The target is a ribbon-helix-helix domain-containing protein from Alphaproteobacteria.

Target sequence: MPGPVKRSVMIAGHSTSISLEPPFWDALVAAARAEDIPLNALVAQIDADRVLDPDPPNLASAIRVWLFERACRSQ

Starting antibody Fv, numbered sequentially along each chain: VH: QVQLVQSGAEVKKPGASVKVSCKAFGYTFTDSSIHWVRQAPGQGLEWVGWIYIEDGHTNYAQKFQGRVTMTRDTSISTAYMELSRLRSDDTAVYYCARAEFGLRFFDIWGQGTMVTVSS VL: DIQMTQSPSSVSASVGDRVTIACRASESIIYGVNWYQQRPGKAPQLLIRAASRLQSGVPSRFSGSGSGTDFTLTINSLQPEDFATYYCQQYDRNPLTFGGGTKLEIK

All structures and binding changes here are computed predictions, not laboratory measurements.

Problem: Say whether VL Tyr31Phe, in CDR-L1, raises predicted binding.

Solution: It does, by a large margin, and the replacement is kept. Tyrosine lies against target Gln45, Asp49 and Trp66 and hydrogen-bonds to Trp66. Phenylalanine gives up that bond but keeps all three neighbours and adds target Leu42 and Ile46. Without the hydroxyl, the ring probably settles better among these nonpolar side chains. The gain comes even though VL Arg93 now sits near the like-charged target Arg73.

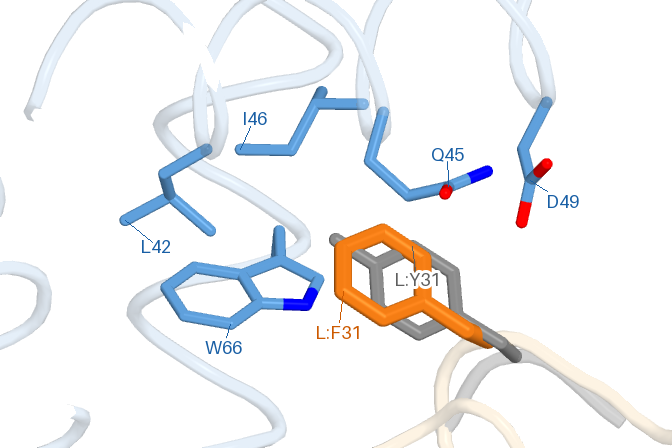
VL Tyr31Phe, with the old side chain in gray, the new one in orange, and target Leu42, Gln45, Ile46, Asp49 and Trp66 in blue. In every panel, a dashed line is a polar contact in that particular model; only those that persist from model to model count as bonds in the text.

Problem: Estimate whether VL Tyr91Trp, in CDR-L3, improves, impairs or maintains binding relative to the best design so far.

Solution: It is predicted to impair binding severely and is dropped. Tyrosine rests on target Gln45 and Asp49 and hydrogen-bonds to Asp49. The tryptophan variant cannot be placed reliably, so its contacts are unknown, but a larger ring lacking the hydroxyl may fit this polar spot poorly.

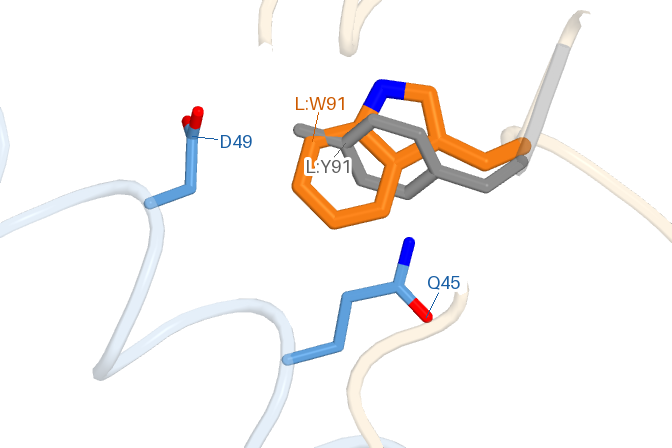
VL Tyr91Trp beside target Gln45 and Asp49.

Problem: Say we put VL Ile30Leu, in CDR-L1, and VL Tyr91Ile into the binder. Gain, loss or no real change?

Solution: A predicted loss, so neither is kept. Leucine preserves the contacts with target Trp66, Glu69, Arg70 and Arg73. VL Ile91 still meets target Gln45 but loses both the packing and the hydrogen bond with Asp49. That is a plausible cause, although this step does not separate the two replacements.

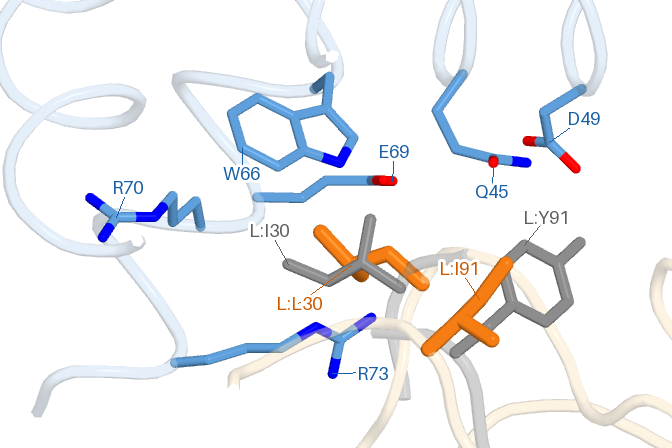
VL Ile30Leu and Tyr91Ile with target Gln45, Asp49, Trp66, Glu69, Arg70 and Arg73.

Problem: Does VH Leu103His, in CDR-H3, raise binding?

Solution: It doesn't; predicted binding falls sharply, and leucine stays. Leucine covers target Ala44, Gln45 and Ala48 along one face of a helix. No dependable arrangement emerges for histidine, whose polar ring is probably a poor partner for the two alanine methyl groups.

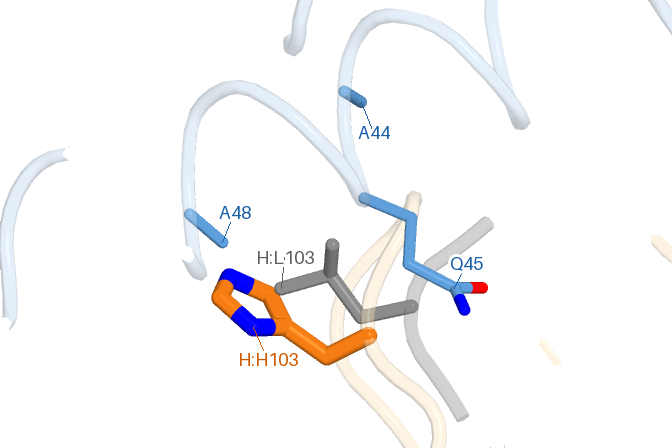
VH Leu103His next to target Ala44, Gln45 and Ala48.

Problem: Is VH Phe105Trp, also in CDR-H3, likely to improve, impair or maintain binding?

Solution: It improves modelled binding and joins the best design so far. Phenylalanine only grazes target Gln45, whereas tryptophan rests against target Ala48. The larger ring appears to reach helix surface that the smaller one cannot.

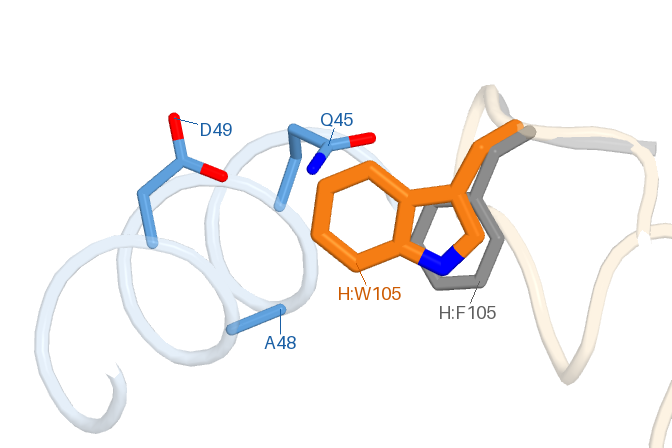
VH Phe105Trp with target Gln45, Ala48 and Asp49.

Problem: Suppose the binder carries VH Leu103Gly. Gain, loss or no real change?

Solution: A large predicted loss, and the replacement is discarded. With no side chain, glycine makes no lasting contact where leucine covers target Ala44, Gln45 and Ala48. VH Arg104 gains contact with target Gln45, but VH Trp50 and Tyr52 lose target Pro38 and Asn40, respectively. Leucine may therefore help seat the neighbouring loop as well as supply its own packing.

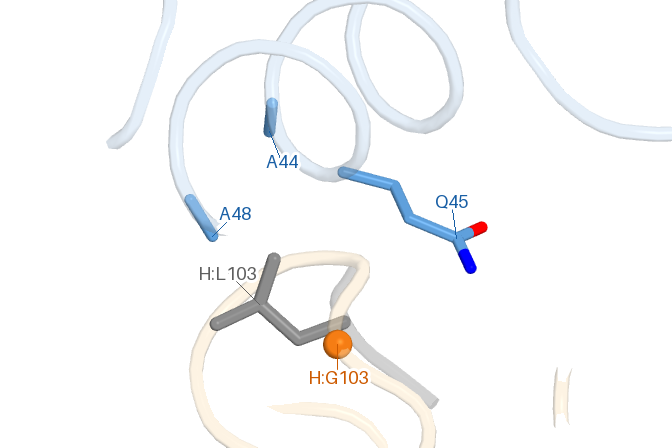
VH Leu103Gly beside target Ala44, Gln45 and Ala48.

Problem: Say whether VH Asp55Glu, in CDR-H2, raises binding.

Solution: It doesn't; predicted binding is flat, and aspartate remains. Aspartate just brushes target Pro38, and glutamate brushes Pro38 and Asn40. Lengthening a side chain at the rim while keeping its charge seems to matter little.

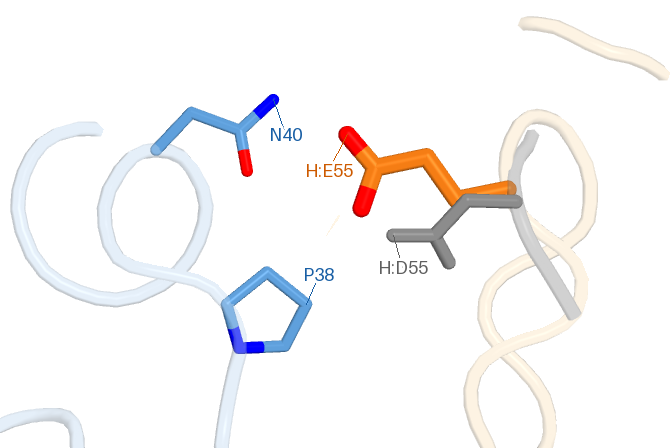
VH Asp55Glu near target Pro38 and Asn40.

Problem: Estimate whether the CDR-H2 pair VH His57Leu and Thr58Lys improves, impairs or maintains binding.

Solution: The pair is expected to impair it and is set aside. Histidine lies against target Asp36 and Pro38 and hydrogen-bonds to both the backbone and side chain of Asp36. Leucine touches target Ile37 and Pro38 but cannot make those bonds, and VH Asn59 loses its own bond to target Asp36. VH position 58 hardly meets the target with either residue, so the lost polar contacts are the likelier explanation, though neither replacement is tested alone.

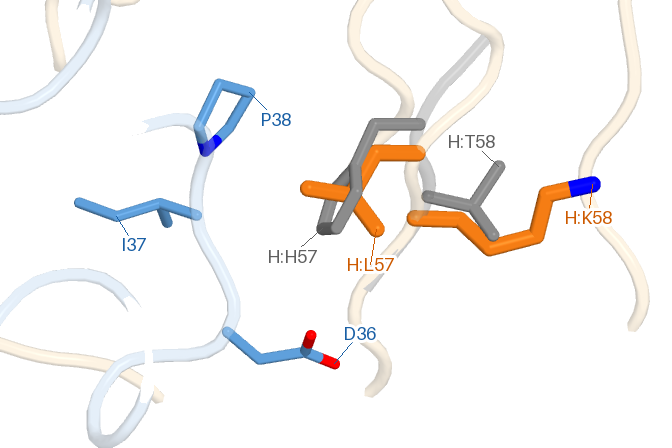
VH His57Leu and Thr58Lys with target Asp36, Ile37 and Pro38.

Problem: Say we introduce VH Tyr52Pro and Glu54Asp in the same loop. Gain, loss or no real change?

Solution: A computed loss, so both are dropped. Tyrosine sits against target Pro38 and Asn40, and both it and the glutamate hydrogen-bond to Asn40. Proline and aspartate scarcely reach the target, and VH His57 loses contacts with target Asp36 and Pro38. Shorter side chains, a loop reshaped by proline, or both could be responsible.

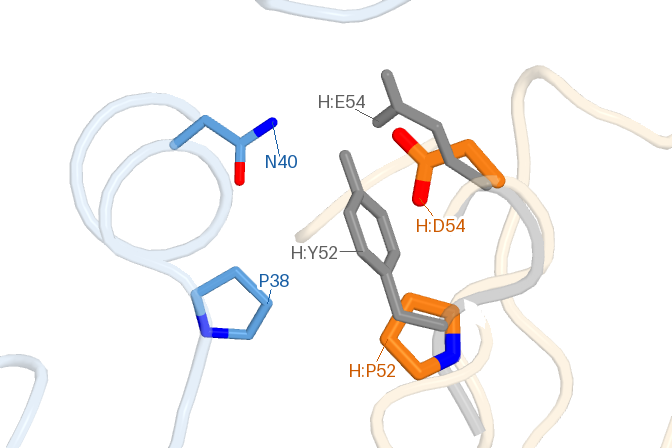
VH Tyr52Pro and Glu54Asp beside target Pro38 and Asn40.

Problem: Does VH Asn59Trp, further along CDR-H2, raise binding?

Solution: It doesn't; the prediction is about level, and asparagine stays. Tryptophan trades the hydrogen bond to target Asp36 for packing against that residue and a bond to the backbone of target Glu35. Meanwhile VH Trp50 loses target Ile37. The gains and losses may roughly cancel.

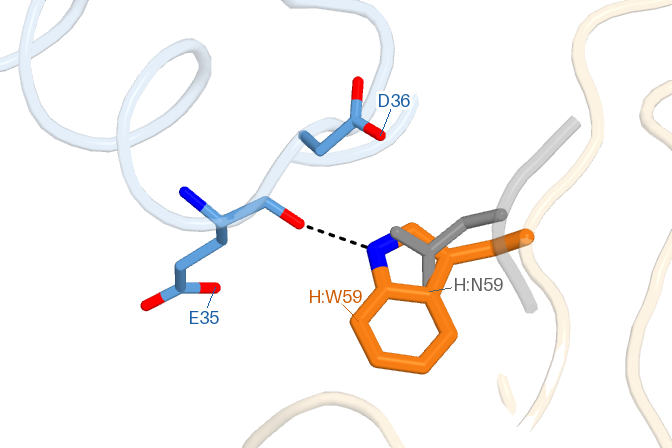
VH Asn59Trp with target Glu35 and Asp36.

Problem: Do VH Tyr52Trp and VL Phe31Tyr together improve, impair or maintain binding?

Solution: They greatly impair predicted binding, and neither is carried forward. Beforehand, VH Tyr52 engages target Pro38 and Asn40, while VL Phe31 reaches the patch around target Leu42, Ile46 and Trp66. The new arrangement is too uncertain to read. Restoring the VL hydroxyl undoes the first step and probably contributes, but the share due to tryptophan is unknown.

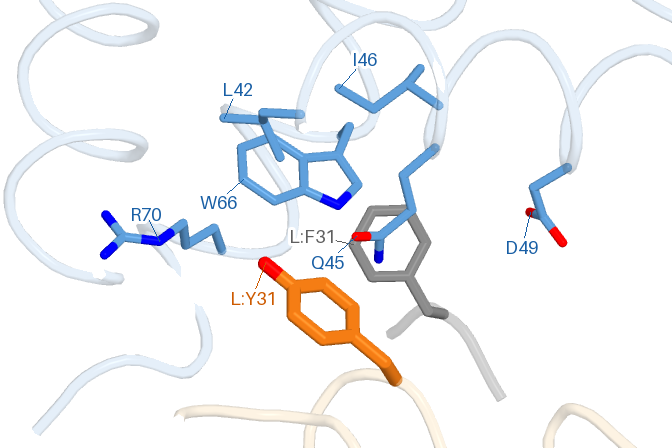
VL Phe31Tyr among target Leu42, Gln45, Ile46, Asp49, Trp66 and Arg70.

Problem: Suppose VH Phe101Glu, in CDR-H3, comes with VL Phe31Leu. Gain, loss or no real change?

Solution: A heavy loss in modelled binding, so both phenylalanines remain. Glutamate touches target Ala12, as the ring does. VL Leu31 keeps target Asp49 and Trp66 but loses Leu42, Gln45 and Ile46. Leucine may underfill that site, and a charge beside target Ala12 may also be costly; the two effects cannot be told apart here.

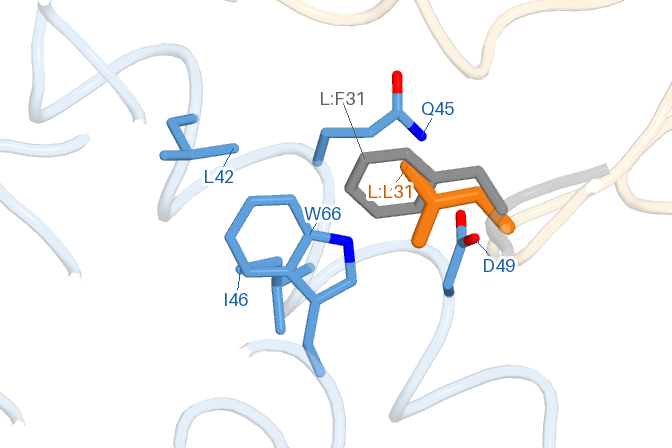
VL Phe31Leu with target Leu42, Gln45, Ile46, Asp49 and Trp66.

Problem: Say whether VH Leu103Asp raises binding.

Solution: It doesn't; it lowers predicted binding steeply and is rejected. The variant has no trustworthy placement to compare with leucine's seat on target Ala44, Gln45 and Ala48. Burying a carboxylate there would probably be costly. Together with histidine and glycine, aspartate suggests that this position needs nonpolar bulk.

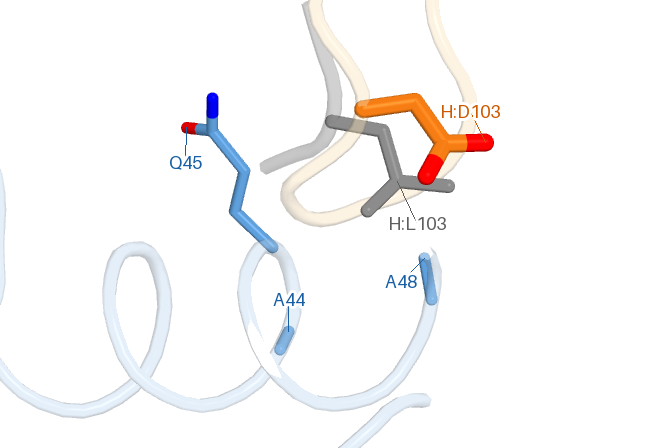
VH Leu103Asp near target Ala44, Gln45 and Ala48.

Problem: Estimate whether VH Tyr52Met, paired with VL Arg53His in CDR-L2, improves, impairs or maintains binding.

Solution: The pair is predicted to improve it, and both enter the best design so far. Methionine rests on target Ala41, giving up tyrosine's contacts with target Pro38 and Asn40, including the hydrogen bond. Histidine, like arginine, lies against target Leu52 and bonds to its backbone. Elsewhere, VH Phe101 gains target Ile11 and Asn40, and VH Asp31 gains target Ala12. Flexible methionine may let these neighbours settle closer, but the credit belongs to the pair.

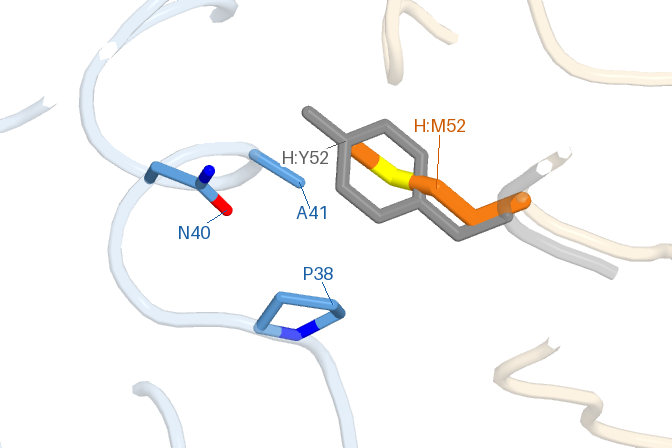
VH Tyr52Met beside target Pro38, Asn40 and Ala41.

Problem: Say we combine VH Phe101Thr with VL Asn94Met, the latter in CDR-L3. Gain, loss or no real change?

Solution: No real change is predicted, and the pair is not kept. Phenylalanine contacts target Ile11, Ala12, Asn40 and Ala44, whereas threonine only skims Ala44. VL Asn94 hardly reaches target Glu35 and Ile37, while methionine bonds to Glu35 through its own backbone. VH Arg104 also gains a salt bridge to target Glu35, although VH Glu54 loses its bond to target Asn40. The new polar contacts may offset the losses.

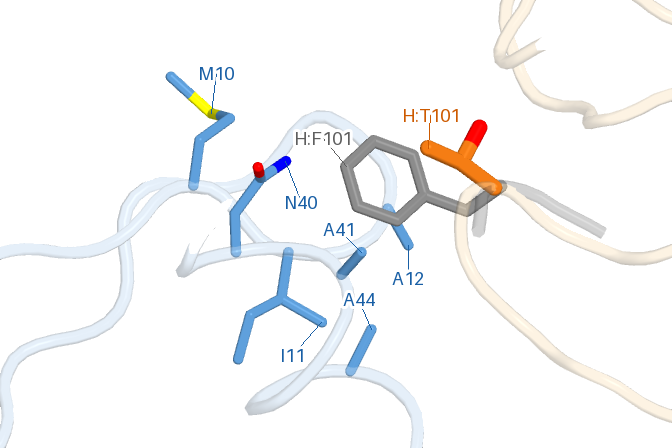
VH Phe101Thr with target Met10, Ile11, Ala12, Asn40, Ala41 and Ala44.

The best design overall carries VH Tyr52Met and Phe105Trp with VL Tyr31Phe and Arg53His. It is predicted to bind far better than the start, and its interface is modelled with confidence.

Final sequence: VH: QVQLVQSGAEVKKPGASVKVSCKAFGYTFTDSSIHWVRQAPGQGLEWVGWIMIEDGHTNYAQKFQGRVTMTRDTSISTAYMELSRLRSDDTAVYYCARAEFGLRWFDIWGQGTMVTVSS VL: DIQMTQSPSSVSASVGDRVTIACRASESIIFGVNWYQQRPGKAPQLLIRAASHLQSGVPSRFSGSGSGTDFTLTINSLQPEDFATYYCQQYDRNPLTFGGGTKLEIK

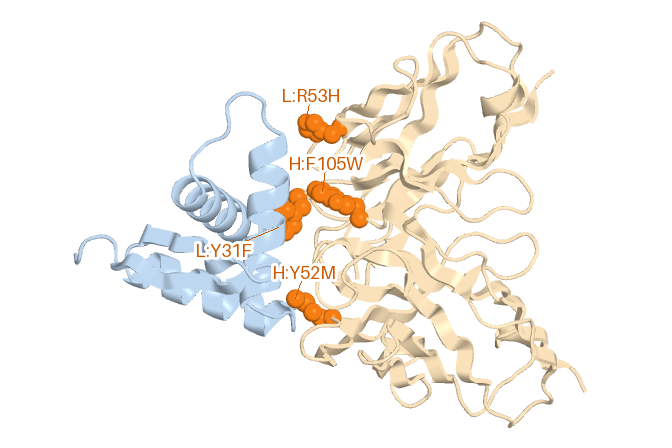
The whole final complex, with the target in pale blue, the binder in pale orange and side chains that differ from the start as orange spheres.

The predictions favor a binder that covers the target's helical surface from Leu42 to Asp49, along with Trp66, using well-fitted, mostly nonpolar side chains. That means phenylalanine at VL 31 reaching target Leu42 and Ile46, leucine at VH 103 across target Ala44, Gln45 and Ala48, and tryptophan at VH 105 against target Ala48.

Around this core they favor hydrogen-bonding partners: VL Tyr91 for target Asp49 and, on evidence from paired replacements, VH His57 for target Asp36 and VH Glu54 for target Asn40. VH Met52 and VL His53 are favored together. There is more latitude at VH 55 and 59, and VH 101 tolerates threonine when accompanied by VL Met94.

The predictions argue against histidine, aspartate or glycine at VH 103, a ring hydroxyl at VL 31, and tryptophan at VL 91. Less certainly, since each comes with a second replacement, they also discourage leucine at VL 31 or VH 57, isoleucine at VL 91, and proline or tryptophan at VH 52.